Target, a DUF4258 domain-containing protein from Bacillota: MSAKVIKAFRKRIEENVKKLFKEGSVKWDPHALAELDNDDITTEEVKAAIDSIELIELYWTHGYYSPKCLLYISIPGKPHTHIVTILSDTHVYVKTGYIVSDAKKFKSDGKTRVKDFEK

Starting nanobody, numbered sequentially along the chain: QVQLVESGGGSVQAGGSLRLSCAASGNTSSVFAVGWFRQAPGKEREGVAALIVFVFLRYYADSVKGRFTVSLDNAKNTVYLQMNSLKPEDTALYYCAASLNKDTSRVLRPDNYAYWGQGTQVTVSA

Here is the predicted structure of the unmutated complex.
């Protein structure tokens, strides 16, 4: 959506997410827990790998200040993984997480969206 | 297309505290920054505090730094100004405003802001 905003604020968003994770200020949506469990990923593995995150995309919903952040995360022993978060002043809300498995959506690096899917 | 409504103003003795609220509705997803401004009689409107809403970067005028805090409650689409250690010189009409301009160098300047609330009065007696 906003490549200009990502370019300007990538590091700050990533550092805010890392800081809140390390402080234990994380709230897990039940959907995220279920999806991660289906992919054999524990919340402890996500926390341990948090320094590897890279911001891929930002998605705004009309009427809300804060976007969803699509983050790449490198978890040892797992394929490419995404988590989707909402960042607040006090917490990171993990809305979903999953192994990136669909080459129609993302390239083999797990970070670059394939344009045809955006249709 | 952003609507802003301030509340929380009132009268307080010097040294006291107030919390102002700025409730937003409409196309808030397009908002880059929310700012607090104030205007005392016979003076120009001045920037007090500002927040870059999605990264929580905070900016303050030197006169309020350490005393005022700007924050956001995402669930309520509401930005707050916590004003502590109030002084008579803080007496003014306080406005919240929203900017779509992605330029951080002007976040405390009134001309950077497109949407304004009606204002809420703060009076600090000695």
């Amino acid at each position: 959506m906003s490549a200009k905003v990502i370019k300007a604020f990538r590091k700050r968003i990533e550092e805010n997410v890392k800081k809140l994770f390390k402080e234990g200020s994380v709230k897990w949506d039940p959907h995220a827990l279920a999806e991660l469990d289906n992919d054999d990923i524990t919340t402890e593995e996500v926390k341990a790998a948090i320094d590897s995150i890279e911001l891929i995309e930002l998605y705004w919903t009309h009427g809300y200040y804060s976007p969803k952040c699509l983050l790449y995360i490198s978890i040892p022993g797992k394929p490419h993984t995404h988590i989707v978060t909402i960042l607040s002043d006090t917490h990171v809300y993990v809305k979903t997480g999953y192994i990136v498995s669909d080459a129609k959506k993302f390239k083999s690096d797990g970070k670059t969206r394939v344009k045809d899917f955006e249709k | 297309q952003v609507q802003l409504v301030e509340s929380g103003g009132g009268s307080v003795q010097a040294g006291g505290s107030l919390r102002l609220s700025c409730a937003a509705s409409g196309n808030t997803s397009s908002v880059f920054a929310v700012g607090w401004f104030r205007q005392a009689p016979g003076k120009e409107r001045e920037g007090v505090a500002a927040l870059i809403v999605f990264v929580f970067l905070r900016y303050y005028a030197d006169s309020v730094k350490g005393r005022f805090t700007v924050s956001l409650d995402n669930a309520k689409n509401t930005v707050y100004l916590q004003m502590n250690s109030l002084k008579p010189e803080d007496t003014a009409l306080y406005y919240c405003a929203a900017s779509l301009n992605k330029d951080t160098s002007r976040v405390l300047r009134p001309d950077n802001y497109a949407y304004w609330g009606q204002g809420t009065q703060v009076t600090v007696s000695a």

All structures here are models, and the effects on binding are estimates drawn from them that no experiment has tested.

Q: Trial 1 takes the starting nanobody as the parent, the best design so far. What does p.Leu57Tyr do in CDR2?

A: Computed binding falls sharply. Leu57 only grazes Arg12 on the target's helix, yet with tyrosine the nanobody cannot be reliably placed. So light a contact does not explain the loss.

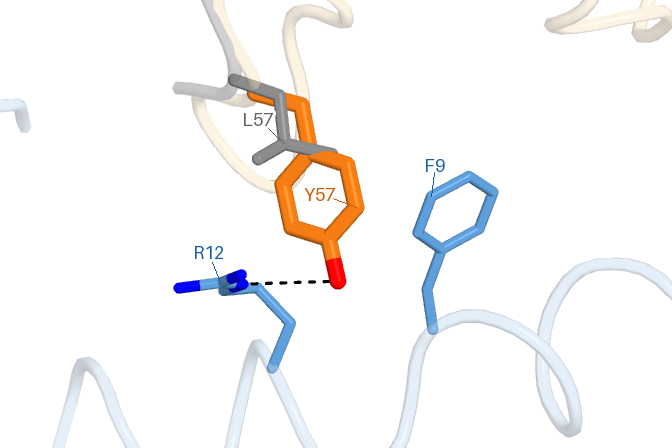
The p.Leu57Tyr edit near target Phe9 and Arg12, with the old side chain gray, the new one orange and target residues blue. Here and below, any dashes link polar atoms that lie close in one sampled model; only those that persist from model to model count as bonds in the text.

Q: Trial 2 makes p.Ile52Trp, also in CDR2. How does it fare?

A: It underperforms badly in silico. Ile52 brushes the target's Phe9, and the tryptophan variant has no dependable binding mode. The large indole may crowd the loop instead of extending that contact.

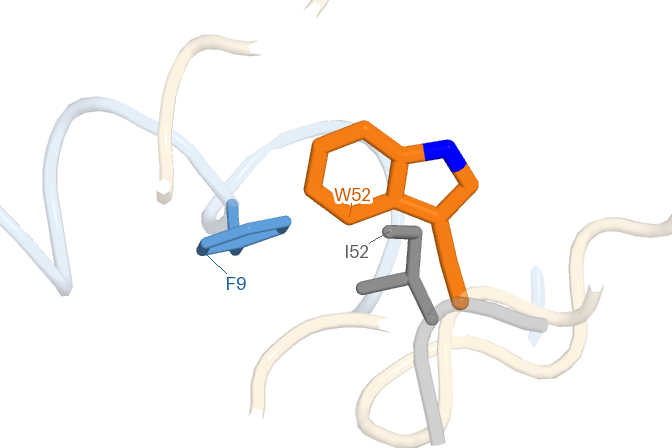
The p.Ile52Trp edit beside target Phe9.

Q: What follows from p.Val31Met in CDR1 in trial 3?

A: Computed binding drops steeply. Val31 rests against Tyr65 in a target loop, while methionine leaves the complex uncertain. Both are hydrophobic, so the short, branched shape of valine probably matters.

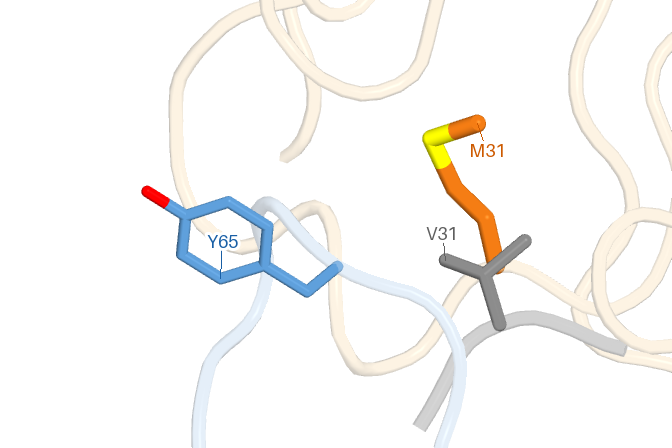
The p.Val31Met edit beside target Tyr65.

Q: Trial 4 swaps aromatic residues in CDR1 with p.Phe32Trp. What happens?

A: The variant falls far behind the parent in silico. Phe32 lies against the target's Phe9, but no convincing arrangement emerges with tryptophan. Being aromatic is evidently not enough, perhaps because space is limited.

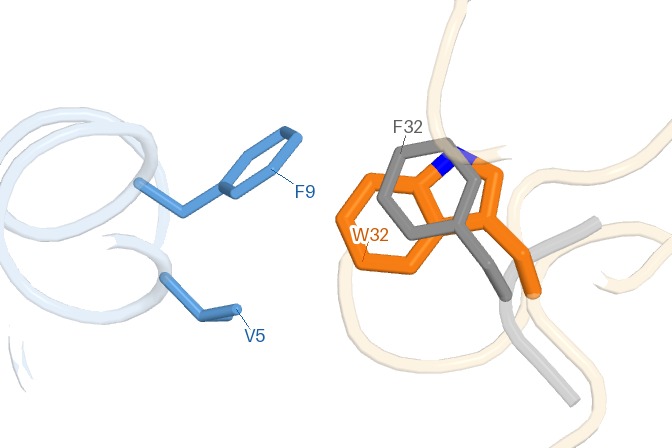
The p.Phe32Trp edit near target Val5 and Phe9.

Q: Trial 5 combines p.Phe54Glu in CDR2 with p.Thr104Gln in CDR3. What is the result?

A: Computed binding goes down a long way. Phe54 nestles among the target's Val5, Phe9, Trp60 and Pro67, whereas Thr104 just skims Phe9. The variant cannot be positioned with confidence. A charge in that hydrophobic patch is the likelier cause, though neither edit is tested alone.

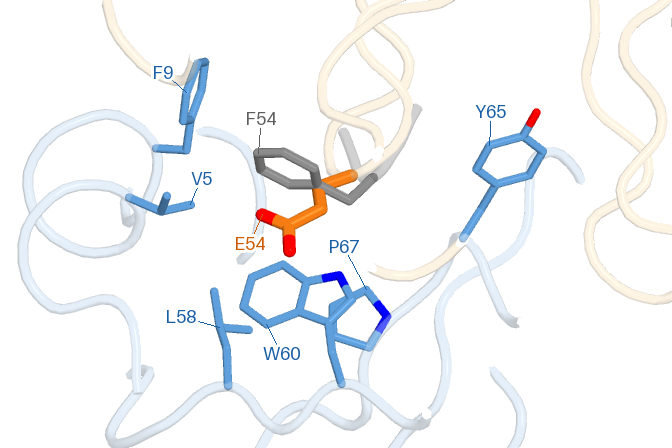
The p.Phe54Glu edit, overlaid on the parent's pose, among target Val5, Phe9, Trp60 and Pro67.

Q: How does p.Gly26Leu in CDR1 compare in trial 6?

A: It underperforms in silico. Gly26 makes glancing contact with the target's His62 and Gly63, and leucine leaves the placement in doubt. The loop may need glycine's flexibility or small size.

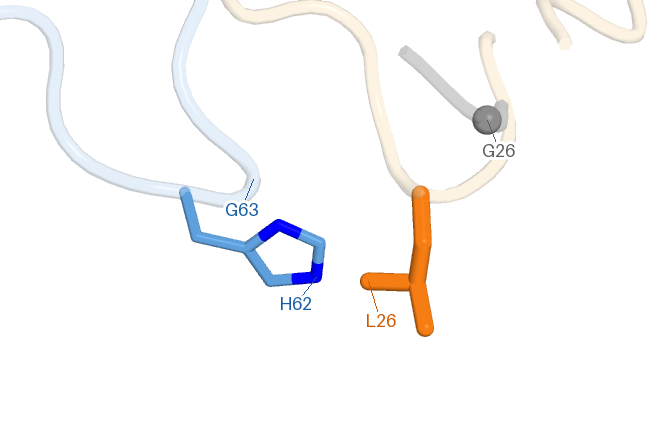
The p.Gly26Leu edit near target His62 and Gly63.

Q: Trial 7 introduces p.Val53Asp in CDR2. Which way does computed binding move?

A: It goes down sharply. Val53 sits against the target's Tyr65, and the aspartate variant yields no trustworthy complex. Burying a carboxylate beside that ring would plausibly cost more than it returns.

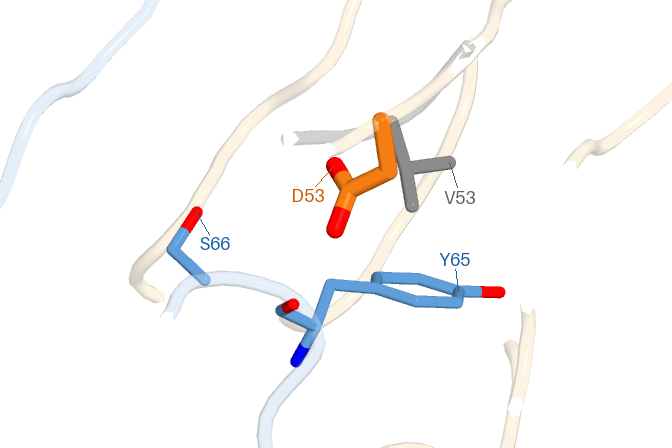
The p.Val53Asp edit, overlaid on the parent's pose, near target Tyr65 and Ser66.

Q: Trial 8 returns to CDR1 with p.Phe32Asp. How does it perform?

A: It underperforms by a wide margin in silico. The ring that meets the target's Phe9 is gone, and the binding mode becomes unclear. Together with the tryptophan result, this suggests that the site needs both the size and the nonpolar character of phenylalanine.

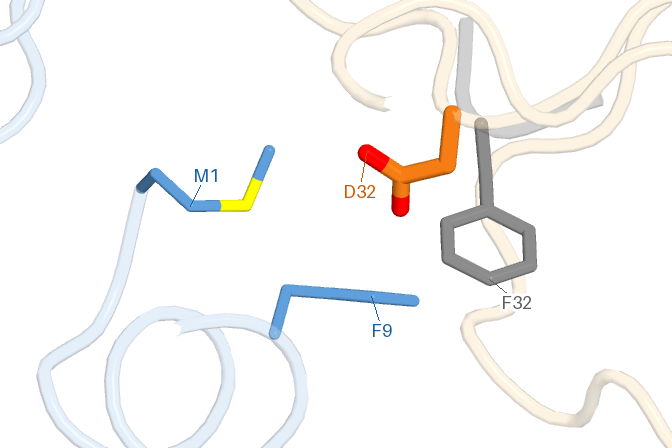
The p.Phe32Asp edit near target Met1 and Phe9.

Q: What does p.Lys102Ile in CDR3 do in trial 9?

A: It outperforms the parent in silico. Lys102 touches Val5 near the target's N-terminus, while Ile102 leans on the target's Lys4. Removing a positive charge near that lysine may relieve repulsion. The edit is carried forward.

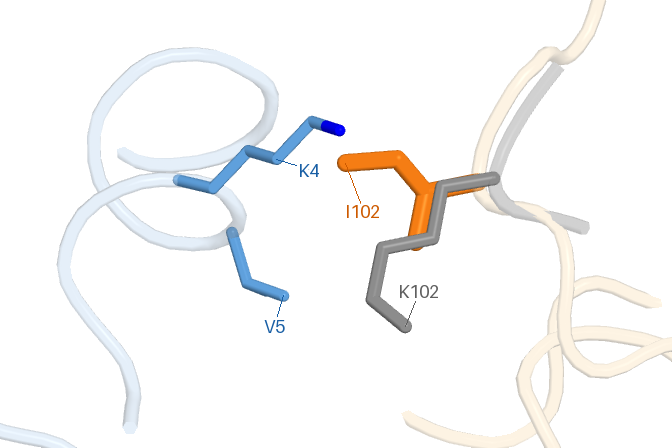
The p.Lys102Ile edit beside target Lys4 and Val5.

Q: Trial 10 pairs p.Val53Met with p.Phe56Leu in CDR2. What comes of it?

A: Computed binding falls heavily. In the parent, Val53 meets the target's Tyr65 and Phe56 covers its Leu87, Ser88 and Asp89. The variant has no reliable placement. Methionine could be too long, or leucine a poor substitute for a flat ring, but the effects cannot be separated.

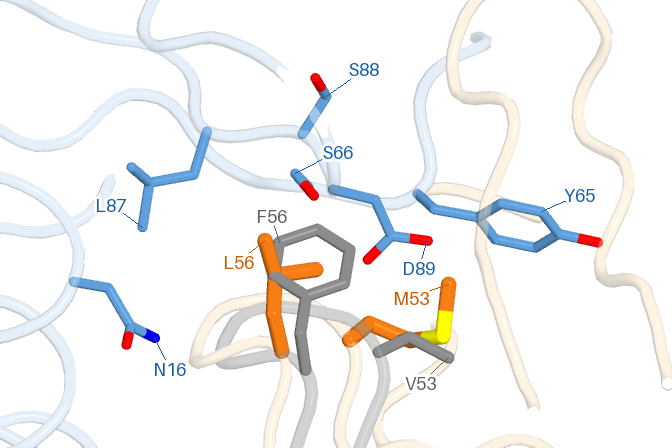
The p.Val53Met and p.Phe56Leu edits near target Tyr65, Leu87, Ser88 and Asp89.

Q: In trial 11, p.Ser29Met in CDR1 accompanies p.Leu57Tyr in CDR2. How does the pair do?

A: It underperforms severely in silico. Ser29 touches the target's Trp60 and forms a main-chain hydrogen bond with its Tyr64, while Leu57 grazes its Arg12. No credible complex emerges after the edits. Since p.Leu57Tyr alone causes a large predicted loss, this says little about methionine.

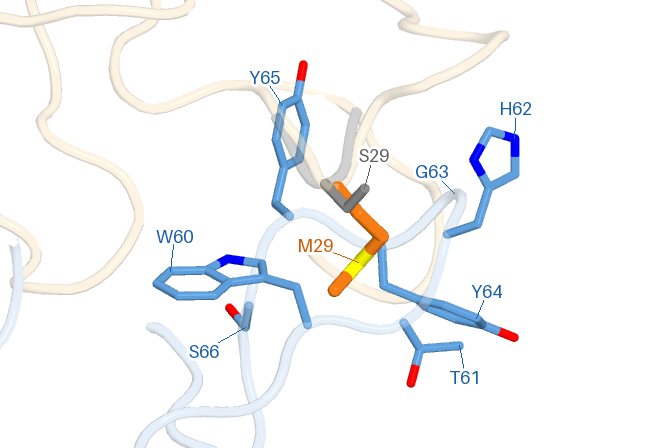
The p.Ser29Met edit, overlaid on the parent's pose, near target Trp60 and Tyr64.

Q: Trial 12 tests p.Val34Ile in CDR1 with p.Val53Pro in CDR2. What is the effect?

A: Computed binding goes down. Both new residues still contact the target's Tyr65, as the valines do, but the nanobody's Thr28 loses its hydrogen bond to the backbone of target Tyr64. Either the added bulk or proline's rigidity may disturb the fit around the ring.

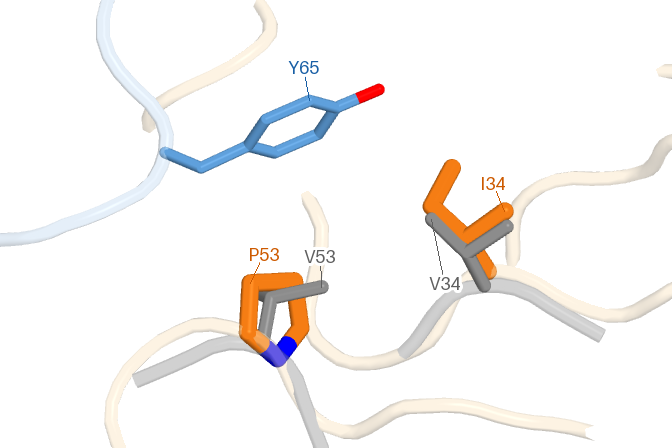
The p.Val34Ile and p.Val53Pro edits around target Tyr65.

Q: Trial 13 makes p.Thr28Val in CDR1. How does it compare with the parent?

A: Computed binding goes up. Thr28 hydrogen-bonds to the backbone of the target's Gly63 and Tyr64 and touches its Tyr65. Valine, similar in shape but lacking the hydroxyl, gives up those bonds and settles against Gly63 and Tyr65. Nonpolar contact seems worth more here, so the lost bond alone is unlikely to explain trial 12. The parent now carries Val28 and Ile102.

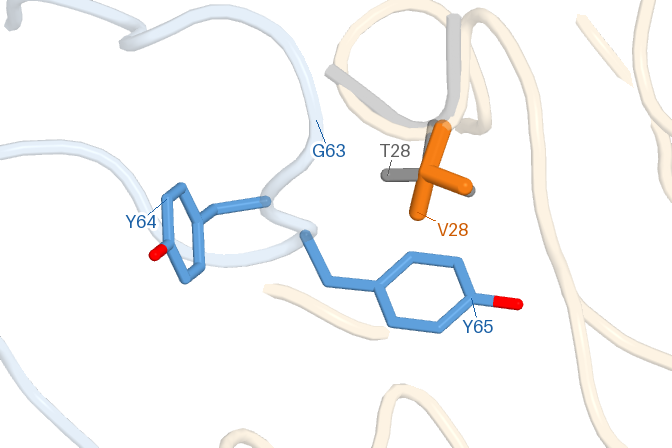
The p.Thr28Val edit beside target Gly63, Tyr64 and Tyr65.

Q: What happens with p.Ser29Phe in CDR1 in trial 14?

A: The variant underperforms in silico. Phenylalanine keeps serine's contact with the target's Trp60 and also reaches its His62. The extra contact does not account for the decline, though a bulky ring might strain the loop.

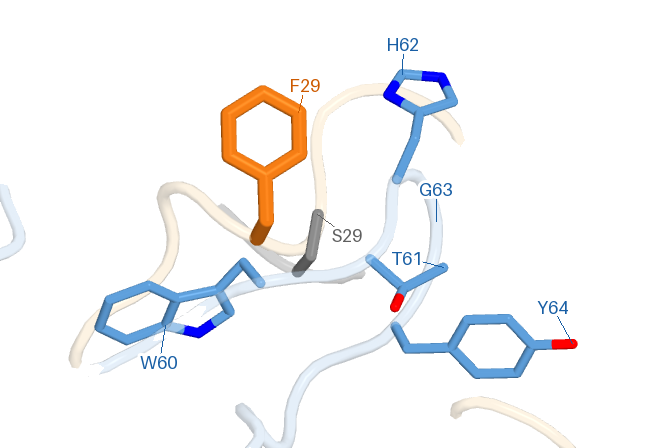
The p.Ser29Phe edit near target Trp60 and His62.

Q: Trial 15 joins p.Phe56Tyr in CDR2 with p.Ile102Glu in CDR3. How do they fare?

A: Together they outperform the parent in silico. Tyr56 keeps the ring's contacts with the target's Leu87, Ser88 and Asp89, and adds hydrogen bonds to its Ser66 and the Leu87 backbone. Where Ile102 touches the target's Lys4 and Val5, Glu102 lies against Met1 and Val5 and hydrogen-bonds to Ser2, including its backbone. A negative charge plausibly suits this positively charged end of the target.

Elsewhere, the nanobody's Val28 gains contact with target Tyr64, and its Phe32 with target Met1 and Val5. Neither edit can be credited alone, and both are carried forward.

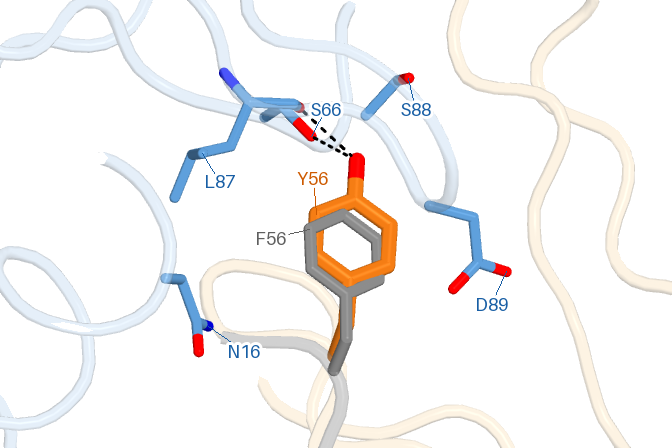
The p.Phe56Tyr edit near target Ser66, Leu87, Ser88 and Asp89.

Q: Trial 16 combines p.Val31Glu in CDR1 with p.Val55His in CDR2. What is the outcome?

A: Computed binding declines steeply. Val31 contacts the target's Tyr65, while Val55 fits against its Phe9, Arg12 and Ile13 and hydrogen-bonds through the backbone to its Asn16. The variant's position is unresolved. Both edits put larger, polar groups into largely nonpolar contacts, so either could be responsible.

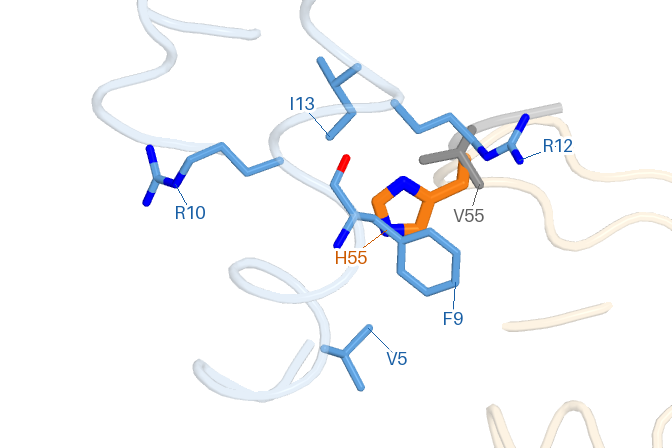
The p.Val55His edit, overlaid on the parent's pose, near target Phe9, Arg12 and Ile13.

Q: How does p.Val55Ala in CDR2 perform in trial 17?

A: It underperforms in silico. Alanine retains the contact with target Phe9 and the backbone bond to Asn16 but no longer reaches Arg12 or Ile13. Nearby, the nanobody's Phe32 and Phe54 lose target Met1 and Leu58, respectively. Its Ile52 gains contact with target Phe9, and its Asn74 a bond to the target's Tyr65 backbone, apparently without compensating. Valine's branches seem to fill this stretch of helix better.

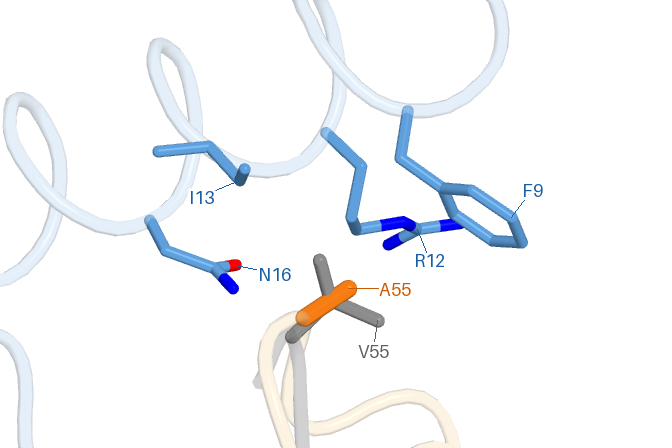
The p.Val55Ala edit near target Phe9, Arg12, Ile13 and Asn16.

The best design overall comes from trial 15 and differs from the start by p.Thr28Val, p.Phe56Tyr and p.Lys102Glu. It far outperforms the starting nanobody in silico, although its predicted interface is only moderately certain.

Final nanobody: QVQLVESGGGSVQAGGSLRLSCAASGNVSSVFAVGWFRQAPGKEREGVAALIVFVYLRYYADSVKGRFTVSLDNAKNTVYLQMNSLKPEDTALYYCAASLNEDTSRVLRPDNYAYWGQGTQVTVSA

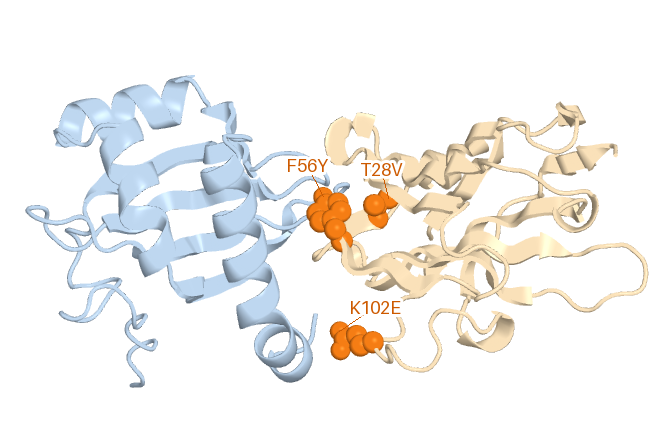
The final complex, with the target pale blue, the nanobody pale orange and side chains that differ from the start as orange spheres.

The predictions favor a close, mostly nonpolar fit around the target's Tyr65, supplied by the nanobody's Val28, Val31, Val34 and Val53 with framework residues Ala24, Leu72 and Asn77. Along the target's helix they favor Phe32 and Val55 against Phe9, with Phe54 spanning the hydrophobic patch from Val5 and Phe9 to Trp60 and Pro67.

Polar groups appear most useful at the edges. The favored design pairs the nanobody's Tyr56 with target Ser66 and Leu87, keeps a salt bridge from its Arg58 to target Asp89, and places Glu102 instead of lysine at the target's N-terminus.

The predictions disfavor charges in the nanobody's nonpolar contacts, larger side chains at its positions 26, 29, 31, 32, 52 and 57, and trimming Val55 to alanine.